# Shaping a Minibinder Against a VapC Family Toxin

The target is a VapC family toxin of a type II toxin-antitoxin system, from unclassified Planctomycetaceae.

Target sequence: MKFLLDFDKASAESFGQVLGELRQRGISVSTADLMIGVAALVHDLTLVTHNTSDFRNIPGLRLVDWLVP

Starting design, an 82-residue minibinder: PSYFLFTFVDDNGNRYLILVRDSREELRRKARPIAEPAARSGSPSRVRAVAEFFKRNLPGDPEVEELIRELEEAAEELERRQ

This is the structural model for those sequences.
């Protein structure tokens, strides 16, 4: 089963909040990765990726590494 | 670099966002190393997510098609035991 994902107002508000927090901590994250992680966070999705280190600093984001050897 | 995003819902209703960054050739090299831990995990959700990932990213590769069949069979077996 599939569903549609969008980058809505909740995602945009969370993006600004998380970006501000990461910048205060001196943590750099790409805009694309932050948008992906925030969309997963606000829509209560578990992010499946083999690059979990790129996302581990996003607070509350659930990550699994099902695609790593 | 290519980014692929797709969503997957398991039989329990858990929702996943799957992010793929590897080139198709890198994925082919990693296909069995990714499939084997998934098959051993005891998680039909992980097994089916990996199978769907291969179907979407590595269509038409005979070795990967065999891995997909193995994964789907493993998921069916796990689901029968639950």
């Amino acid at each position: 089963m599939k569903f549609l994902l969008d980058f809505d107002k909740a995602s945009a508000e969370s993006f600004g909040q998380v970006l501000g927090e990461l910048r205060q901590r001196g943590i750099s994250v790409s805009t694309a990765d932050l948008m992906i992680g925030v969309a997963a966070l606000v829509h209560d999705l578990t992010l499946v990726t083999h690059n979990t280190s790129d996302f581990r600093n996003i607070p509350g984001l659930r990550l699994v590494d099902w695609l790593v050897p | 670099p290519s980014y692929f995003l797709f969503t997957f819902v398991d039989d329990n209703g858990n929702r996943y966002l799957i992010l793929v960054r590897d080139s198709r050739e890198e994925l082919r090299r990693k296909a069995r190393p990714i499939a084997e831990p998934a098959a051993r995990s005891g998680s039909p959700s992980r097994v089916r997510a990996v199978a769907e990932f291969f179907k979407r990213n590595l269509p038409g590769d005979p070795e990967v098609e065999e891995l997909i069949r193995e994964l789907e069979e493993a998921a069916e077996e796990l689901e029968r035991r639950q």

Every structure and binding outcome here is computed, and none comes from an experiment.

The binder's second strand pairs with a target strand through backbone hydrogen bonds to Thr46 and Val48. Along it, binder Leu17 and Leu19 cover hydrophobic side chains, Arg15 reaches the backbone of target His43, and Arg21 forms salt bridges with target Asp33 and Asp54. The binder's first strand meets target Met1, Phe3 and Ile36, while its helices rest against Trp66, Leu67 and Pro69 in the target's tail.

Each round modifies the baseline, the best design so far.

## Round 1: I34N/R46V

Binder Ile34, in the first helix, touches target Leu67 and Pro69; Arg46, in the second, touches target Trp66. With I34N/R46V, the binder likely ranks below the baseline.

Asn34 has no steady partner, Val46 meets target Val48, and the pose shifts. Lost packing against the tail may be responsible, though neither swap is isolated.

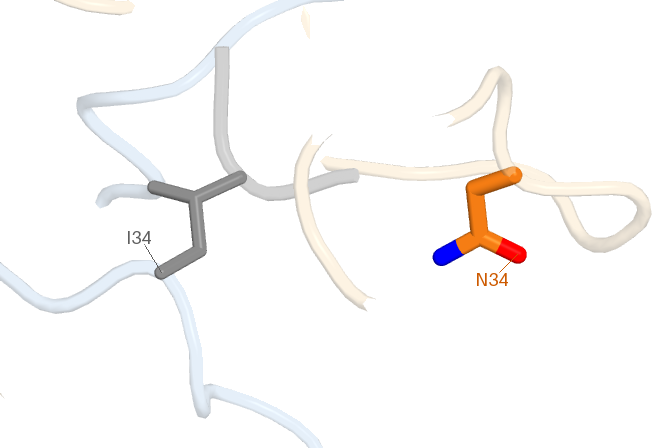
I34N, with the old binder laid onto the new pose, the old side chain gray and the new orange; target residues, blue elsewhere, are too distant to draw. Throughout, dashed lines are the polar contacts of just the one model drawn; the description keeps to bonds found in a majority of the models.

## Round 2: V9A

V9A trims a first-strand residue lying against target Met1 and Phe3. This binder is predicted to bind more weakly than the baseline.

Ala9 holds neither, and binder Thr7 loses its hydrogen bond to target Phe3. Valine's bulk probably steadies this edge.

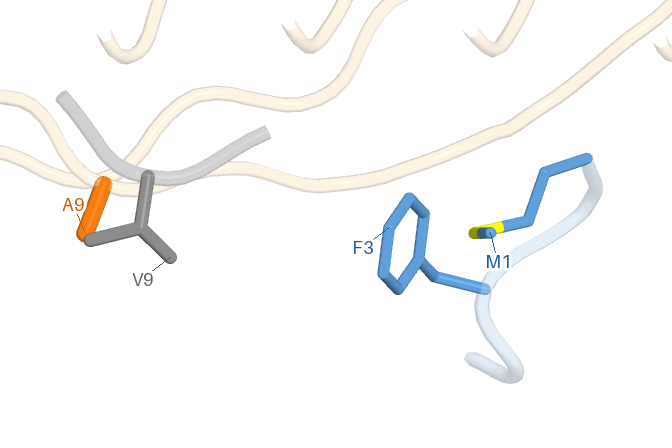
V9A beside target Met1 and Phe3.

## Round 3: Y16F/V50A

Binder Tyr16, on the pairing strand, contacts target Thr46, Val48 and Trp66; second-helix Val50 grazes the tail. Given Y16F/V50A, the binder is predicted to bind worse.

Phe16 keeps target Thr46 and Val48 but loses Trp66, as do binder Arg46 and Ala49. Either swap could be loosening the tail.

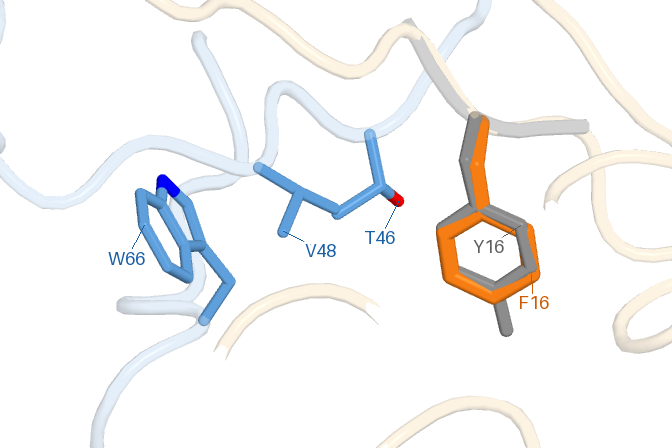
Y16F with target Thr46, Val48 and Trp66.

## Round 4: R15K/I18L/R21K

On the pairing strand, binder Arg15 touches target Phe3, His43 and Leu45, Ile18 touches target Val48, and Arg21 bridges the two aspartates. Versus the baseline, R15K/I18L/R21K is predicted to bind far better, and all three swaps carry forward.

Those contacts persist, while Lys15 adds target Asp44 and Lys21 adds target Asn51. Binder Tyr3 now hydrogen-bonds to target Asp33. Slimmer lysines may fit these acidic sites better while preserving charge, but the credit belongs to the set.

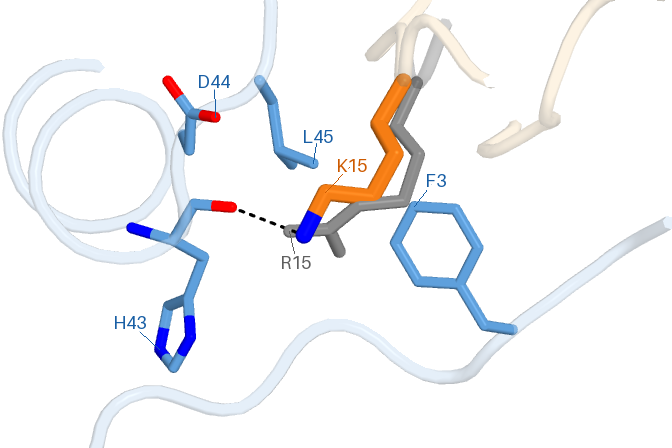
R15K with target Phe3, His43, Asp44 and Leu45.

## Round 5: R46Q/V50T

Binder Arg46 leans on target Trp66, while Val50 has no lasting target contact. R46Q/V50T modifies the second helix, and predicted affinity falls sharply.

Neither new residue holds the target, and binder Lys15 loses target His43 and Asp44. Threonine, a poor helix former, may disturb the binder's own packing.

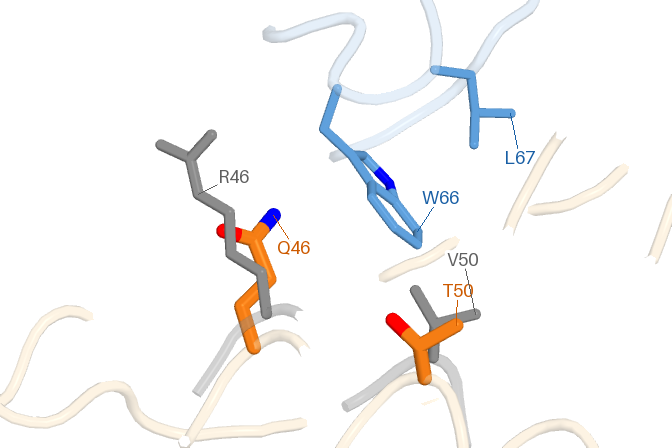
R46Q/V50T near target Trp66 and Leu67.

## Round 6: D22G/P37Q

Binder Asp22, on the pairing strand, brushes target His50, and first-helix Pro37 skims the tail. With D22G/P37Q, the binder likely ranks above the baseline, and it becomes the new one.

Gly22 makes no steady contact and Gln37 only grazes the tail, so the contacts do not explain the gain.

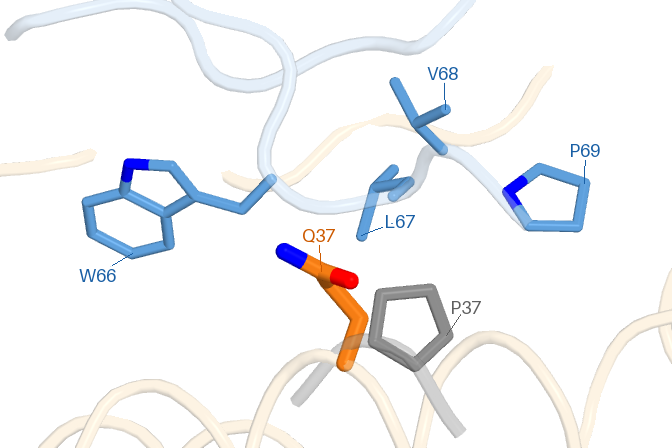
P37Q beside target Trp66, Leu67, Val68 and Pro69.

## Round 7: L19Y

L19Y enlarges a binder side chain nestled against target Leu47, Thr49 and Phe55. Computed binding is weaker than the baseline's.

Tyr19 keeps target Phe55, reaches Ile36 and hydrogen-bonds to Asp33, while binder Tyr3 loses those last two partners. The tyrosines appear to compete for one site.

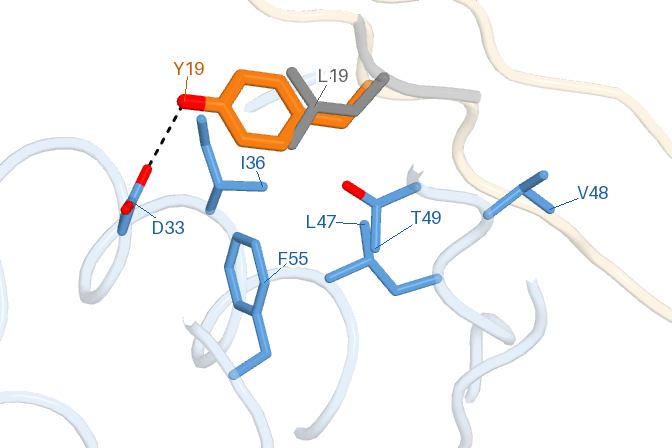
L19Y among target Asp33, Ile36, Leu47, Thr49 and Phe55.

## Round 8: Y16A

Binder Tyr16 now rests on target Thr46 and Val48. Given Y16A, the binder is expected to bind about as well, and the baseline stays.

Ala16 hardly reaches them, while binder Val50 gains target Trp66. The aromatic ring seems dispensable.

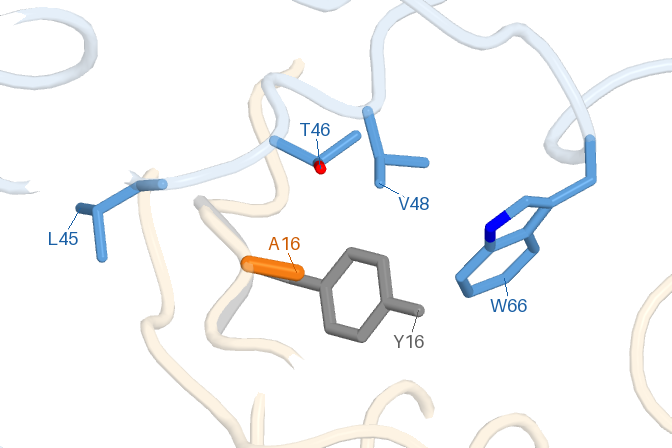
Y16A with target Leu45, Thr46, Val48 and Trp66.

## Round 9: Y16K

The same tyrosine, over target Thr46 and Val48, becomes lysine. Versus the baseline, Y16K is expected to bind better, and it is kept.

Lys16 retains both contacts. Binder Val20 gains target Trp66, and Lys21 adds packing with target Asp33 and a backbone hydrogen bond to Asn51. A long, flexible chain may let the strand settle more closely than a ring does, while supplying packing that alanine lacks.

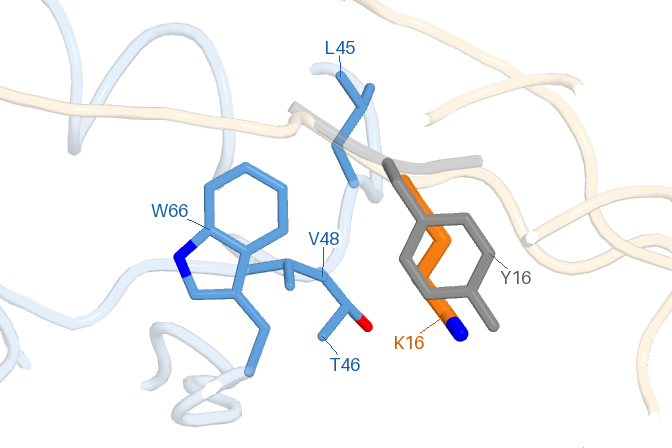
Y16K with target Leu45, Thr46, Val48 and Trp66.

## Round 10: L18P/K21R/F53M

Binder Leu18 touches target Val48 and Trp66, Lys21 engages the aspartates and target Asn51, and second-helix Phe53 meets target Trp66. With L18P/K21R/F53M, predicted affinity drops steeply.

No reliable pose emerges. Proline suits strands poorly and is the natural suspect, although it is not tested alone.

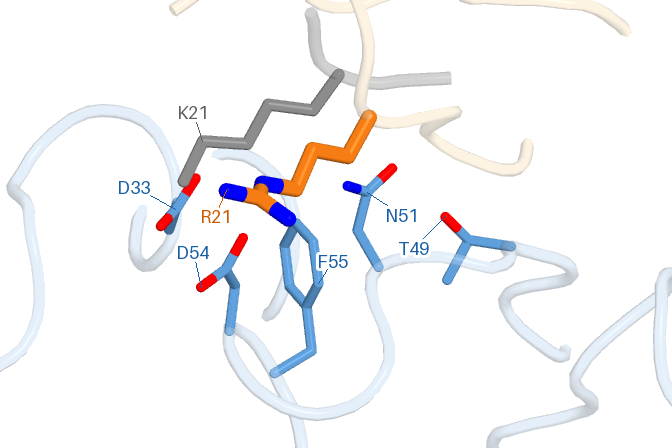
K21R, laid onto the earlier pose, near target Asp33, Asn51 and Asp54.

## Round 11: L17K/I34M

Binder Leu17 sits against target Leu5 and Leu47, and Ile34 against target Trp66 and Leu67. With L17K/I34M, the binder likely ranks far below the baseline.

Its placement is uncertain. Burying lysine's charge among leucines is a plausible cost, though Met34 may contribute.

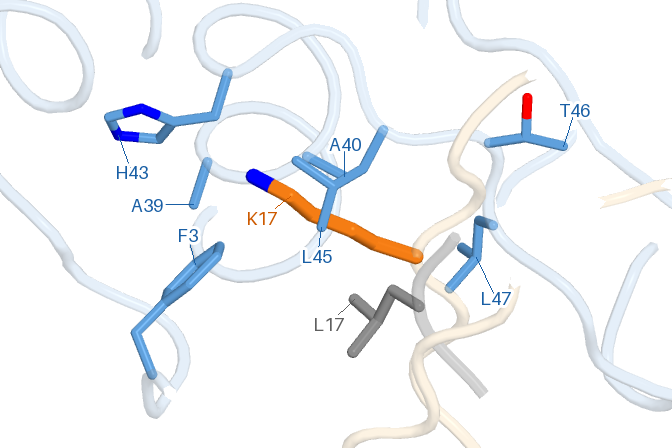
L17K, laid onto the earlier pose, near target Phe3, Ala40, Leu45 and Leu47.

## Round 12: Y3E/K15S/K21L

First-strand Tyr3 contacts target Ala32, Asp33 and Ile36, while binder Lys15 and Lys21 secure opposite ends of the pairing strand. The Y3E/K15S/K21L binder is predicted to bind much more weakly.

No trustworthy pose results. Removing two positive charges and adding a negative one probably suits this acidic surface badly.

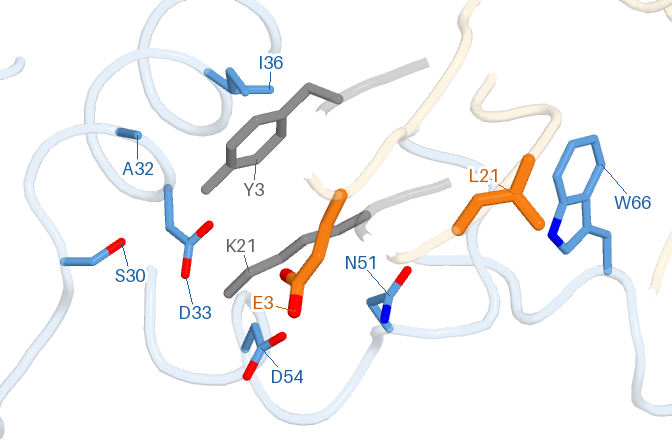
Y3E/K21L, laid onto the earlier pose, near target Ala32, Asp33, Ile36 and Asp54.

## Round 13: K15Q/L18F

Binder Lys15 holds target His43, Asp44 and Leu45; Leu18 covers target Val48 and Trp66. Given K15Q/L18F, the binder is predicted to bind far worse.

Gln15 keeps only Leu45. Phe18 retains both partners, but binder Lys21 loses packing against the aspartates. Lost charge, added bulk or both may unseat the strand.

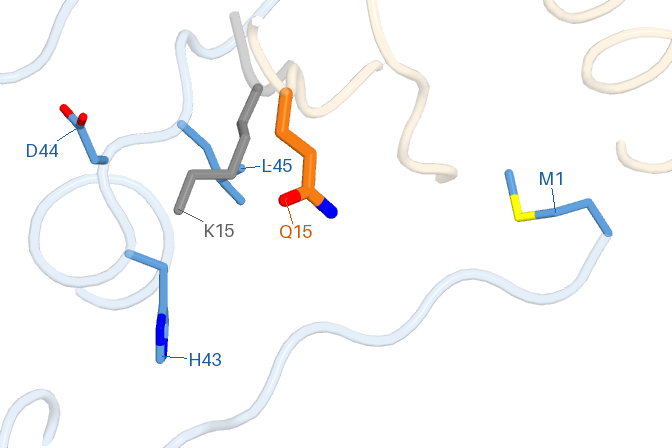
K15Q with target Met1, His43, Asp44 and Leu45.

## Round 14: K15M/R46F/F53I

Binder Lys15 grips the target around His43, Arg46 grazes target Val48 and Trp66, and Phe53 rests on that tryptophan. Versus the baseline, K15M/R46F/F53I is modelled as binding far worse.

The binder moves, leaving Met15 just brushing target Asn51, Phe46 on target Trp66 and Ile53 on target Val48. Losing the lysine's polar anchor may permit the slip.

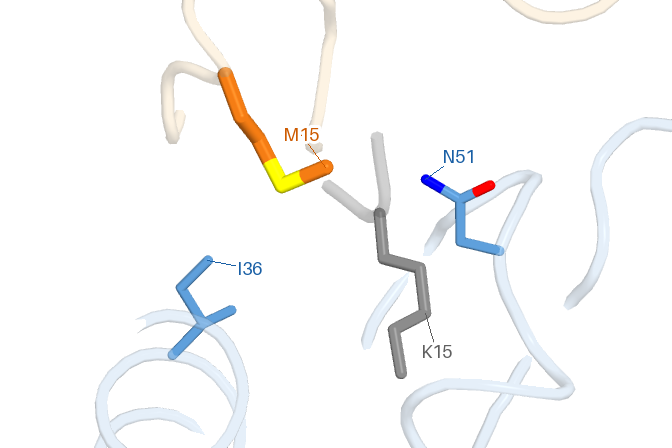
K15M, with the old binder laid onto the new pose, near target Ile36 and Asn51.

## Round 15: L17I

Binder Leu17 contacts target Leu5 and Leu47 from the middle of the pairing strand. L17I moves its branch point, and predicted affinity falls.

Ile17 keeps those contacts and the backbone bonds and adds target Leu45, while binder Lys16 loses target Thr46. These small changes do not clearly explain the decline.

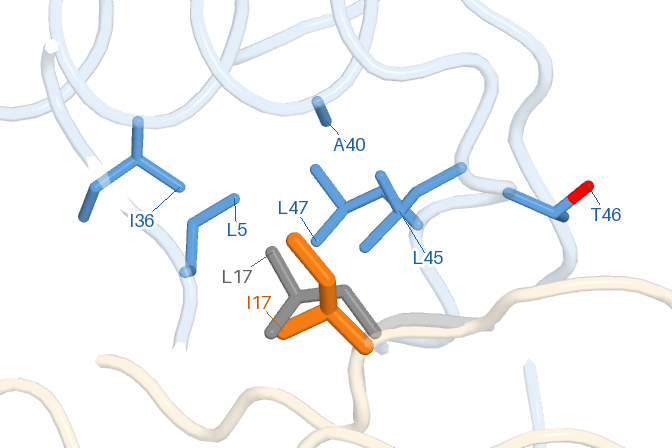
L17I among target Leu5, Leu45, Thr46 and Leu47.

## Round 16: L19P

Besides covering target Leu47 and Phe55, binder Leu19 makes backbone hydrogen bonds to target Val48 and Thr49. With L19P, the binder likely ranks below the baseline.

Pro19 touches target Ile36 and Leu47, but both bonds vanish and the pose changes. Proline lacks an amide hydrogen, which probably breaks the pairing here.

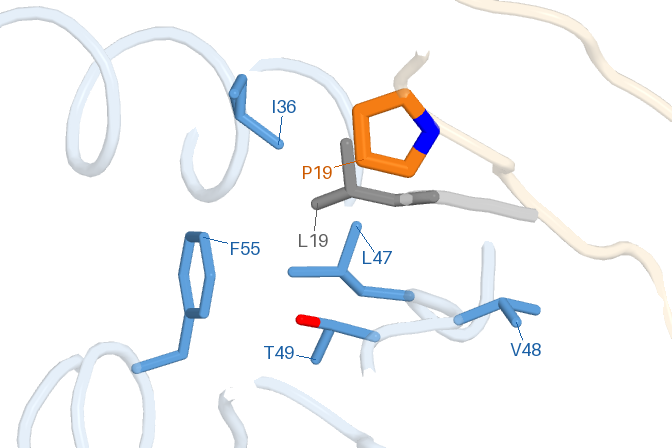
L19P with target Ile36, Leu47, Val48, Thr49 and Phe55.

## Round 17: Y3L/K16L

Binder Tyr3 hydrogen-bonds to target Asp33 and covers Ala32 and Ile36; binder Lys16 spans target Thr46 and Val48. The Y3L/K16L binder is expected to bind much more weakly.

Leu3 keeps only Ile36, and Leu16 only Thr46. The missing hydroxyl and reduced packing may both matter.

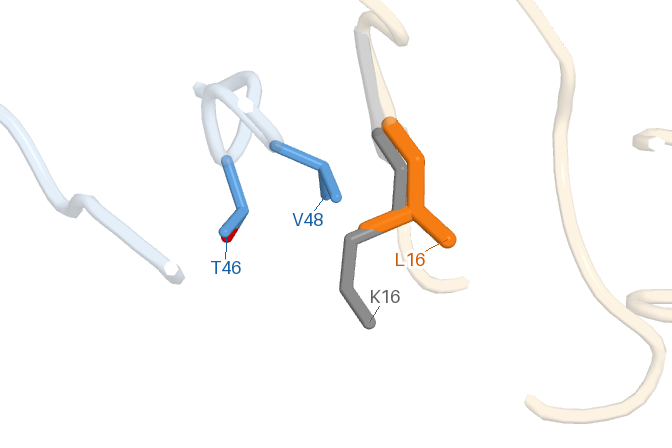
K16L beside target Thr46 and Val48.

## Round 18: Q37L

Binder Gln37 now lies against target Leu67 and Pro69. Given Q37L, the binder is predicted to bind worse.

Leu37 keeps both, while binder Lys21 loses packing against the aspartates. The local contacts offer no explanation.

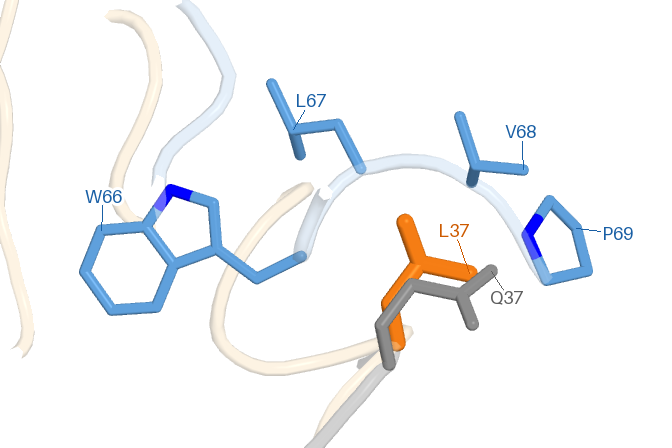
Q37L beside target Trp66, Leu67, Val68 and Pro69.

## The final design and what the target wants

The best design comes from round 9. It carries R15K/Y16K/I18L/R21K/D22G/P37Q and is predicted to bind far better than the start.

Final sequence: PSYFLFTFVDDNGNKKLLLVKGSREELRRKARPIAEQAARSGSPSRVRAVAEFFKRNLPGDPEVEELIRELEEAAEELERRQ

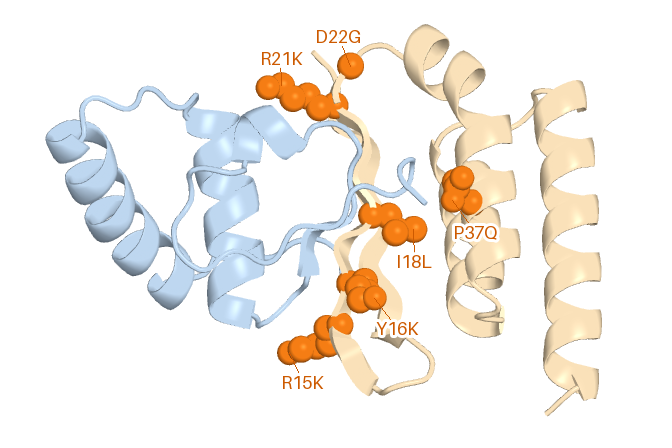
The final complex, with the target pale blue, the binder pale orange and side chains that differ from the start as orange spheres.

The predictions favor a binder strand paired with target Thr46 and Val48, with leucines at binder positions 17 and 19 covering the hydrophobic patch around target Leu47. They favor lysine at 15, by target His43 and Asp44, and at 21, by target Asp33 and Asp54, although that evidence comes from combined swaps. Lysine at 16 helps on its own.

Around this core, the favored binder keeps Tyr3 for target Asp33, valine over alanine at 9, and glutamine over leucine at 37. Its Leu18, Val20, Ile34 and Phe53 give target Trp66 a nonpolar surface.

The predictions discourage proline in the pairing strand, isoleucine at 17 and tyrosine at 19. With less certainty, since those swaps come in groups, they also argue against a charge at 17 and against removing the positive charges at 15, 21 and 46.